Side-chain chemistry of a minibinder against a thioredoxin-like fold

The chosen site on the target, a thioredoxin-like fold domain-containing protein, posed a mixed chemical problem. Proline, leucine, phenylalanine and valine offered nonpolar surface, but they lay among arginines, a lysine and exposed backbone groups, which are costly to remove from water without a polar partner. A 63-residue minibinder was edited against this surface, and each mutant was compared with the best design up to that point, the baseline. All structures and binding outcomes were computational estimates, and none was measured.

Target sequence: MSNKLVYLLKGSTCRPCALFEPVFDKVVNEYNLEVHKETDNTELMQKFGVRAVPVVVLADRLPNGRVEANHILIGRQLRKETMHEAIKNFLDDNPED

Starting binder sequence: MTLKDAIEKLKRLGAVLVSVDEKGIHEFRFPSGRTIYVYENEDGEIMAWDDNLQEFIDLEELD

Folding the sequences together gives this model.
């Protein structure tokens, strides 16, 4: 079980989400991340403090099993180069930071 | 940048508005065939998807 997770938060009637999802898949498949895709999960969106979809969340699984957002990518941050940079930085981070 | 500003910029650059769907997504097409979708998200941010590049772009960086 990985302690480095990535979420794609999307909506069931969200055309931009459908356009983006293949790009998200190609980017995250290059890394060792536990991938989670959530559709219309308003509870999780509230937990992460986000309103718009699509959203990418890089999250840590804590030793107690809870999941905590580390970095959130929204809007123009959902570009391929920006996602690659964010994931690389996330994987280099010390969890005790 | 507002949605109006984005629409006007794309028209200035030579794109034509092809359609607006029921969710307010504006489809623009350049003479080259380049297609850009523009909309305002739930946070009020102007989003642009370049269908030829297959990614979101920053309209302020466009030409």

The first mutant, W49Y/E55N, altered two binder strands. W49 had rested against target L19, F20 and V23, while E55 lay against target K80 and hydrogen-bonded to its backbone. Predicted binding was greatly reduced. The mutant could not be placed reliably, so its contacts were unknown. A smaller, more polar ring may have covered the nonpolar patch poorly, although this pair did not isolate that edit.

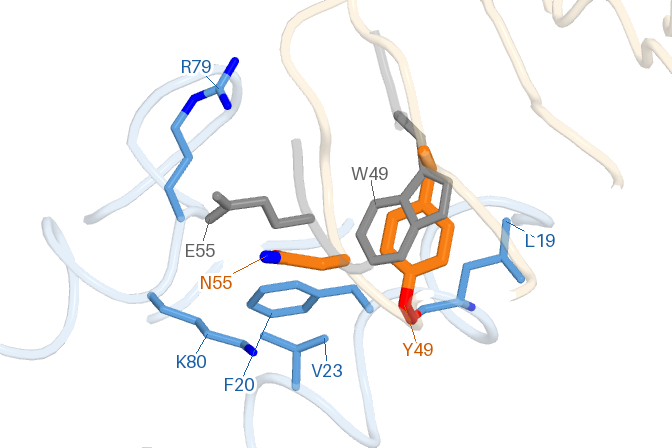
W49Y/E55N with target L19, F20, V23, R79 and K80, showing old side chains in gray, new ones in orange and target residues in blue. Throughout, dashed lines are the polar contacts of just the one model drawn; some don't hold up in repeat predictions, and the text doesn't count them.

K23E/E55N paired the same edit beside target K80 with a charge reversal in a binder loop, where K23 had hydrogen-bonded to the side chain and backbone of target T13. The modelled interface improved, and this mutant became the baseline. E23 lay against target C14 and R15 and bonded to the R15 backbone. N55 kept the K80 contacts and added a hydrogen bond to target E81, while binder F56 lost contact with target P54. Either edit could have relieved like-charge repulsion, one near R15 and the other near E81.

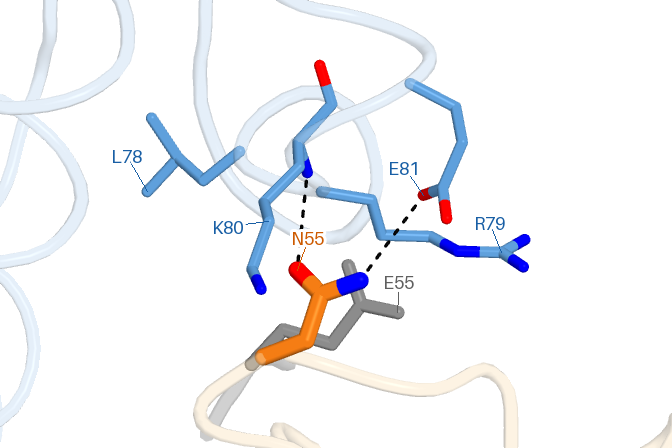
E55N with target L78, R79, K80 and E81.

E23Q/Y37Q placed glutamine at two positions facing target R15. Binder E23 had touched C14 and R15, and the strand residue Y37 had both packed against R15 and hydrogen-bonded to it. The result was a poorer predicted binder. Q23 bonded to the target backbone at T13 and R15, and Q37 kept a hydrogen bond but lost the packing. Removing the charge, the ring or both apparently outweighed new salt bridges from binder E27 and E45 to target R15 and R76, respectively.

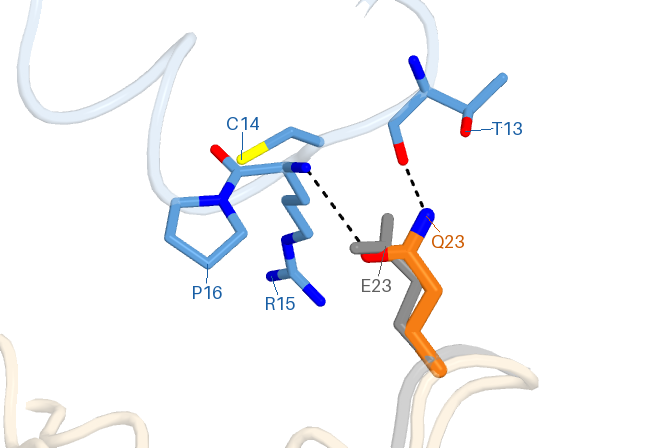
E23Q with target T13, C14, R15 and P16.

I57A shortened a binder loop residue that only grazed target R79. Predicted binding was essentially unchanged, and the baseline was retained. A57 made no persistent contact, while binder E45 gained a salt bridge to target R76. The isoleucine had probably contributed little to the interface.

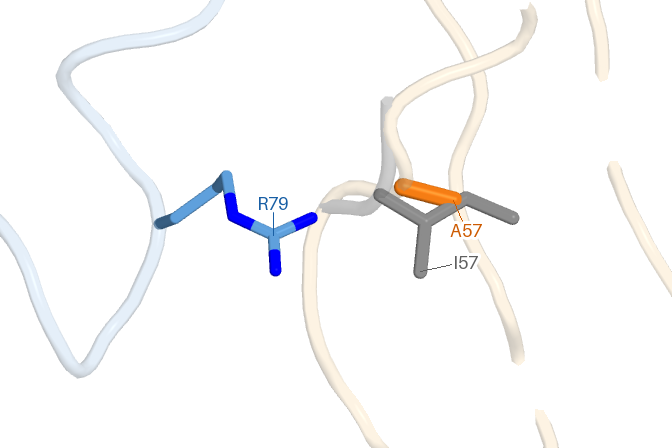
I57A with target R79.

In D21M, methionine replaced an aspartate on the binder's first strand that had formed a salt bridge with target R15. Predicted affinity decreased. M21 still touched the arginine but could not complement its charge, and binder E23 lost its contacts with target C14 and R15. The aspartate may therefore have both paired with R15 and helped to position the adjoining loop.

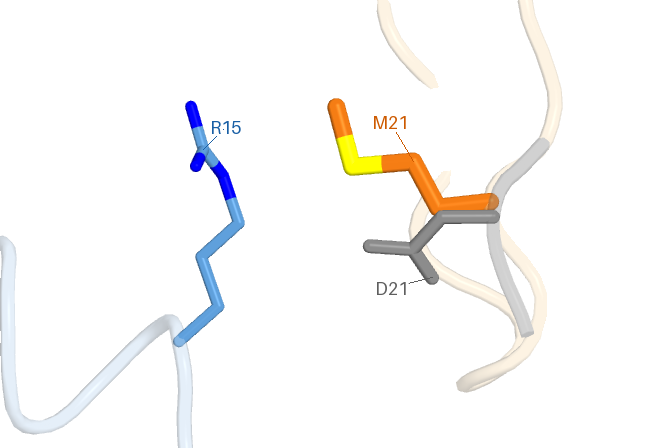
D21M with target R15.

E23T put a small, neutral side chain in place of the binder glutamate that met target C14 and R15. The edit was predicted to be tolerated, without displacing the baseline. T23 had no lasting target contact, and binder E45 paired with target R76. Unless that bridge compensated, the E23 contacts were dispensable, suggesting that the earlier gain owed more to removing K23 or to E55N.

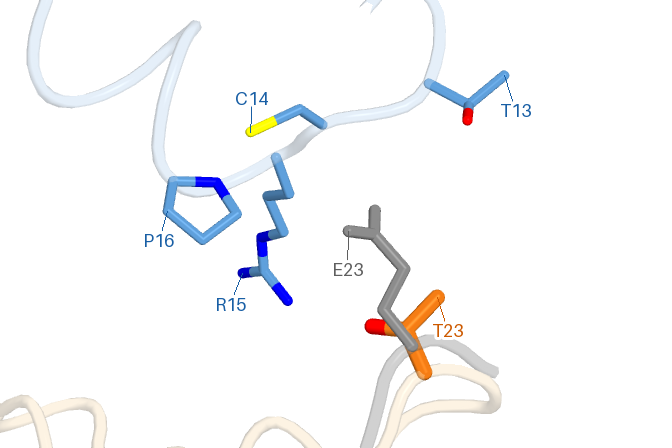
E23T with target T13, C14, R15 and P16.

N55F/F56Y changed neighbours on the binder's fifth strand. N55 had hydrogen-bonded to the target K80 backbone and to E81, and F56 had nestled against target F20 and L78. The modelled interface deteriorated sharply, and no dependable binding geometry emerged. Phenylalanine could not supply the amide's hydrogen bonds, and tyrosine may have pushed a hydroxyl into nonpolar surroundings, but the two effects could not be separated.

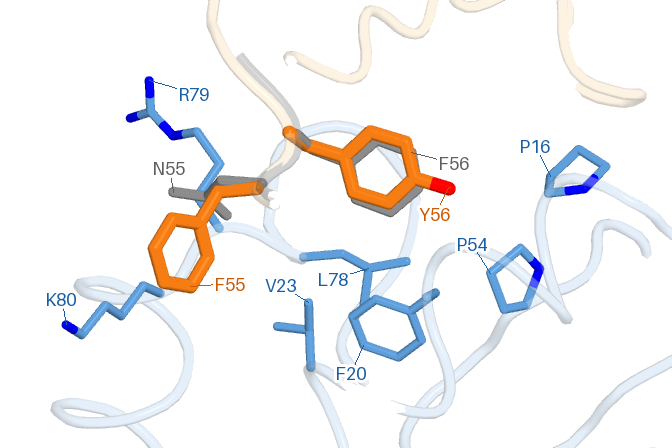
N55F/F56Y with target P16, F20, V23, P54, L78, R79 and K80.

D43E lengthened an acidic binder loop residue that had formed a salt bridge with target R51. Predicted affinity stayed about level, and the edit was not kept. E43 instead lay along R51 and hydrogen-bonded to its backbone, which suggested an exchange of similarly useful interactions.

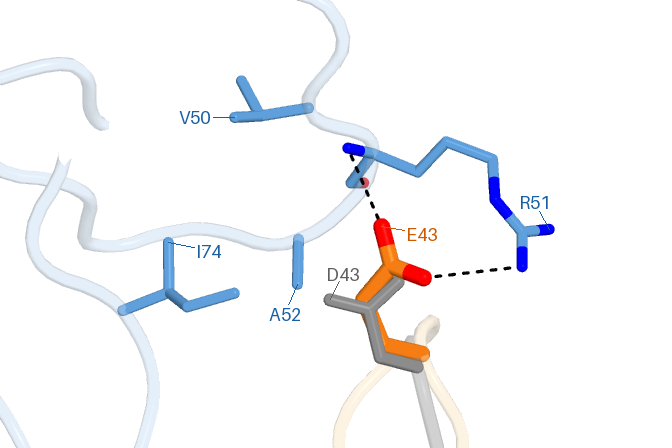
D43E with target V50, R51, A52 and I74.

I25V removed a methyl group on the binder's second strand, where I25 had contacted target R15 and P16. This edit was predicted to be advantageous and joined K23E/E55N in the baseline. V25 touched only P16, and binder E23 gained a hydrogen bond to the target C14 backbone. The smaller side chain plausibly let the nearby loop settle against the target while preserving the branched shape that suits a strand.

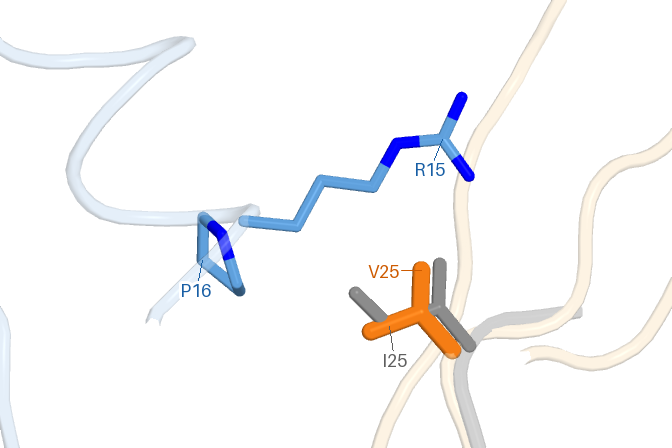
I25V with target R15 and P16.

N41D/F56L combined edits at binder N41, which had touched target A52, and F56, which had contacted target F20 and L78. Predicted binding was comparable to that of the baseline, which remained in place. D41 had no stable target partner, and L56 left F20 to lie against target R76, L78 and R79. Binder E45 and the I46 backbone gained contacts with R76, and V25 shifted from target P16 to R15. These rearrangements may have offset the losses.

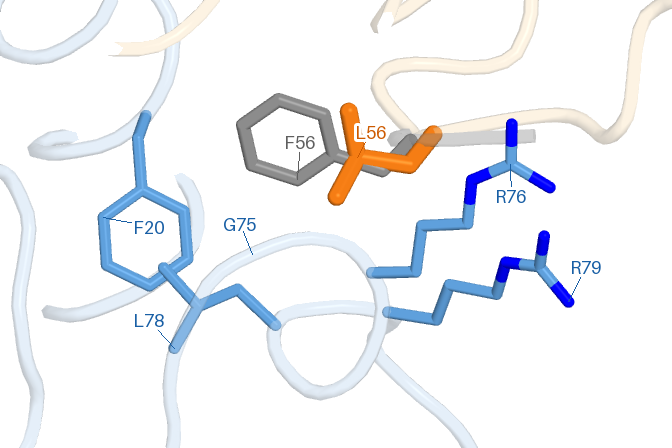
F56L with target F20, G75, R76, L78 and R79.

Y39W enlarged the ring on the binder's third strand that rested on target P16. The modelled interface was neither clearly better nor worse, so tyrosine stayed. W39 still covered P16, consistent with the favorable packing of aromatic rings on proline. Elsewhere, binder F56 gained contact with target R79, while E23 lost its bond to the target C14 backbone and D58 its bridge to target R76.

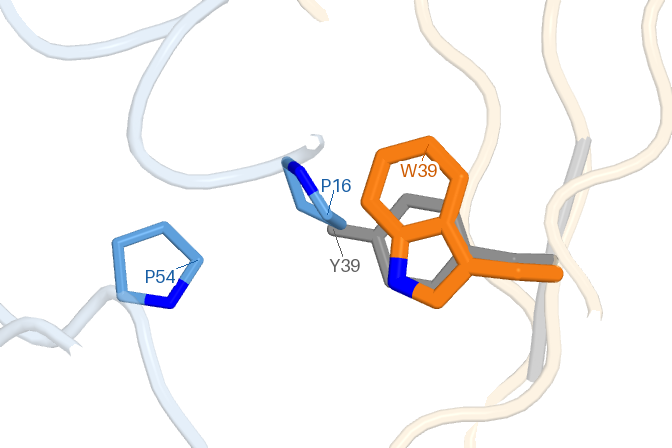
Y39W with target P16 and P54.

E23D/L53Y altered two binder loops. E23 had bonded to the target backbone at C14 and R15, and L53 had bonded through its own backbone to target K80. Together the edits were predicted to be damaging. D23 only brushed target T13 and C14, whereas Y53 kept the backbone bond and added a hydrogen bond to target E81. Shorter reach might have mattered, but E23T had shed similar contacts without penalty, so the contacts did not fully explain the result.

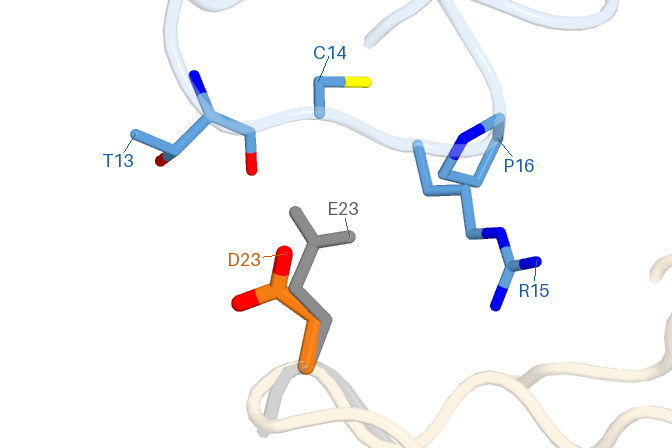
E23D with target T13, C14, R15 and P16.

E27D/E42N shortened binder E27, a strand residue at the fringe of target R15, and E42, a loop residue against target A52. Predicted affinity was much the same, and neither edit was carried forward. D27 made no regular contact, while N42 stayed on A52 and bonded to the target R51 backbone. Neither glutamate appeared essential.

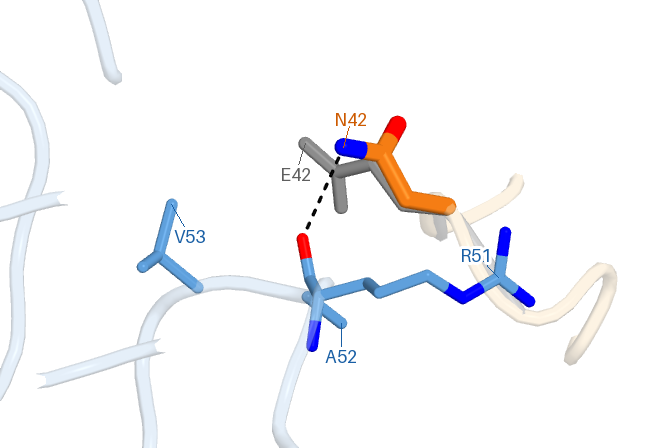
E42N with target R51, A52 and V53.

Q54F introduced a ring on the binder's fifth strand, where Q54 had bonded to target K80 through its backbone. Predicted binding was reduced. F54 preserved that bond and added packing against target P22 and V23, so the contacts offered no clear cause. The ring may have fitted awkwardly despite covering more nonpolar surface.

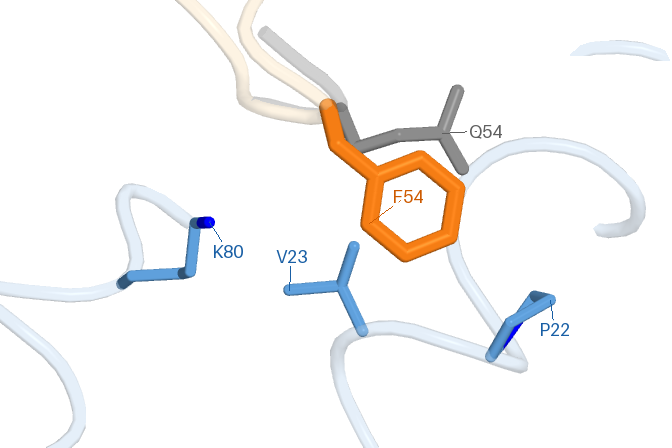
Q54F with target P22, V23 and K80.

Y39K/N55E placed charges at binder Y39, which had covered target P16, and N55, which had bonded to the target K80 backbone and to E81. This was a far poorer predicted binder, with no trustworthy model of the complex. Lysine probably suited the proline and nearby target R15 badly, and glutamate may have restored repulsion with E81. The starting design had docked with E55, which cast suspicion on Y39K without isolating it.

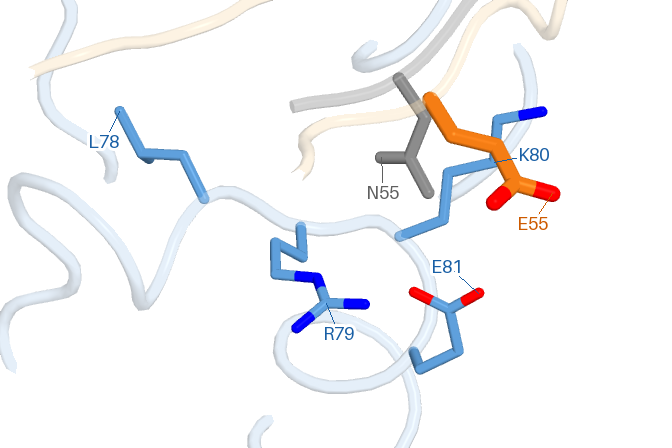
N55E, laid onto the earlier design's pose, with target L78, R79, K80 and E81.

L53Q made a polar residue of the binder loop leucine whose backbone bonded to target K80. The edit was predicted to be tolerated but was not adopted. Q53 kept the bond, as expected of a main-chain interaction. Binder D21 lost its salt bridge to target R15, a hint that this bridge alone did not account for the D21M result.

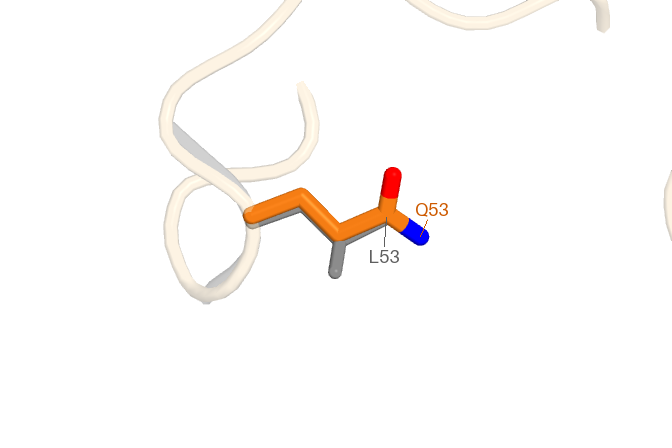
L53Q, with no target residue near enough to be drawn.

Y37F removed the hydroxyl from a binder tyrosine that had hydrogen-bonded to target R15 and packed against R15 and L19. Predicted binding was effectively unchanged, and the baseline stood. F37 lost the hydrogen bond but kept the packing. Read alongside E23Q/Y37Q, in which position 37 did the reverse, this suggested that the ring mattered more than the hydroxyl.

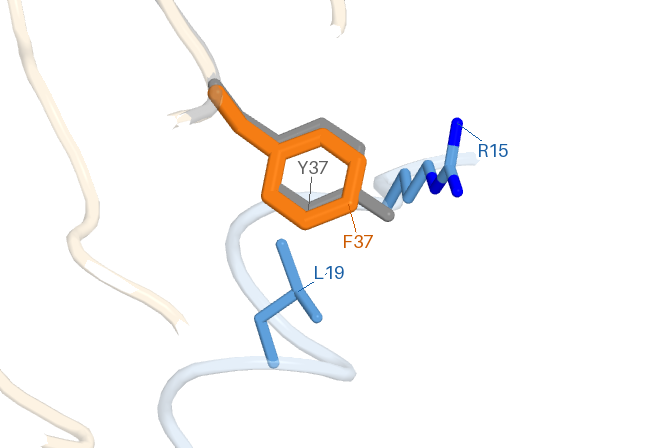
Y37F with target R15 and L19.

The best design overall thus carried K23E/I25V/E55N. It was a far better predicted binder than the starting design, although its interface was modelled with only moderate confidence.

Final binder sequence: MTLKDAIEKLKRLGAVLVSVDEEGVHEFRFPSGRTIYVYENEDGEIMAWDDNLQNFIDLEELD

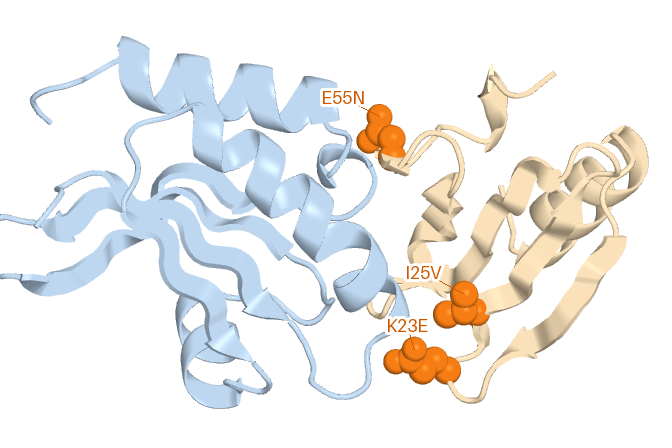
The final complex, with the target in pale blue, the binder in pale orange and the side chains of K23E/I25V/E55N as orange spheres.

Taken together, the predictions favored nonpolar cover for the target's hydrophobic surface: binder W49 on L19, F20 and V23, F56 on F20 and L78, an aromatic residue at 39 with a compact valine at 25 on P16, and a ring at 37 along R15 and L19. Tryptophan served at 39, phenylalanine at 37 and, alongside N41D, leucine at 56. Around these, the models favored aspartate at binder position 21 beside target R15, glutamate or threonine at 23, and asparagine at 55 facing target K80 and E81. Acidic binder residues also met target R51 and R76, while positions 27, 41 to 43 and 57 accepted the edits tried.

The predictions argued against methionine at binder position 21, phenylalanine at 54, and the pairs E23Q/Y37Q and E23D/L53Y. The largest predicted losses came when an aromatic residue at 39, 49 or 56 was made more polar, although position 55 changed in each of those mutants too. The favored binder kept that nonpolar cover intact and avoided like charges at its edge, and added contacts alone did not ensure better predicted binding.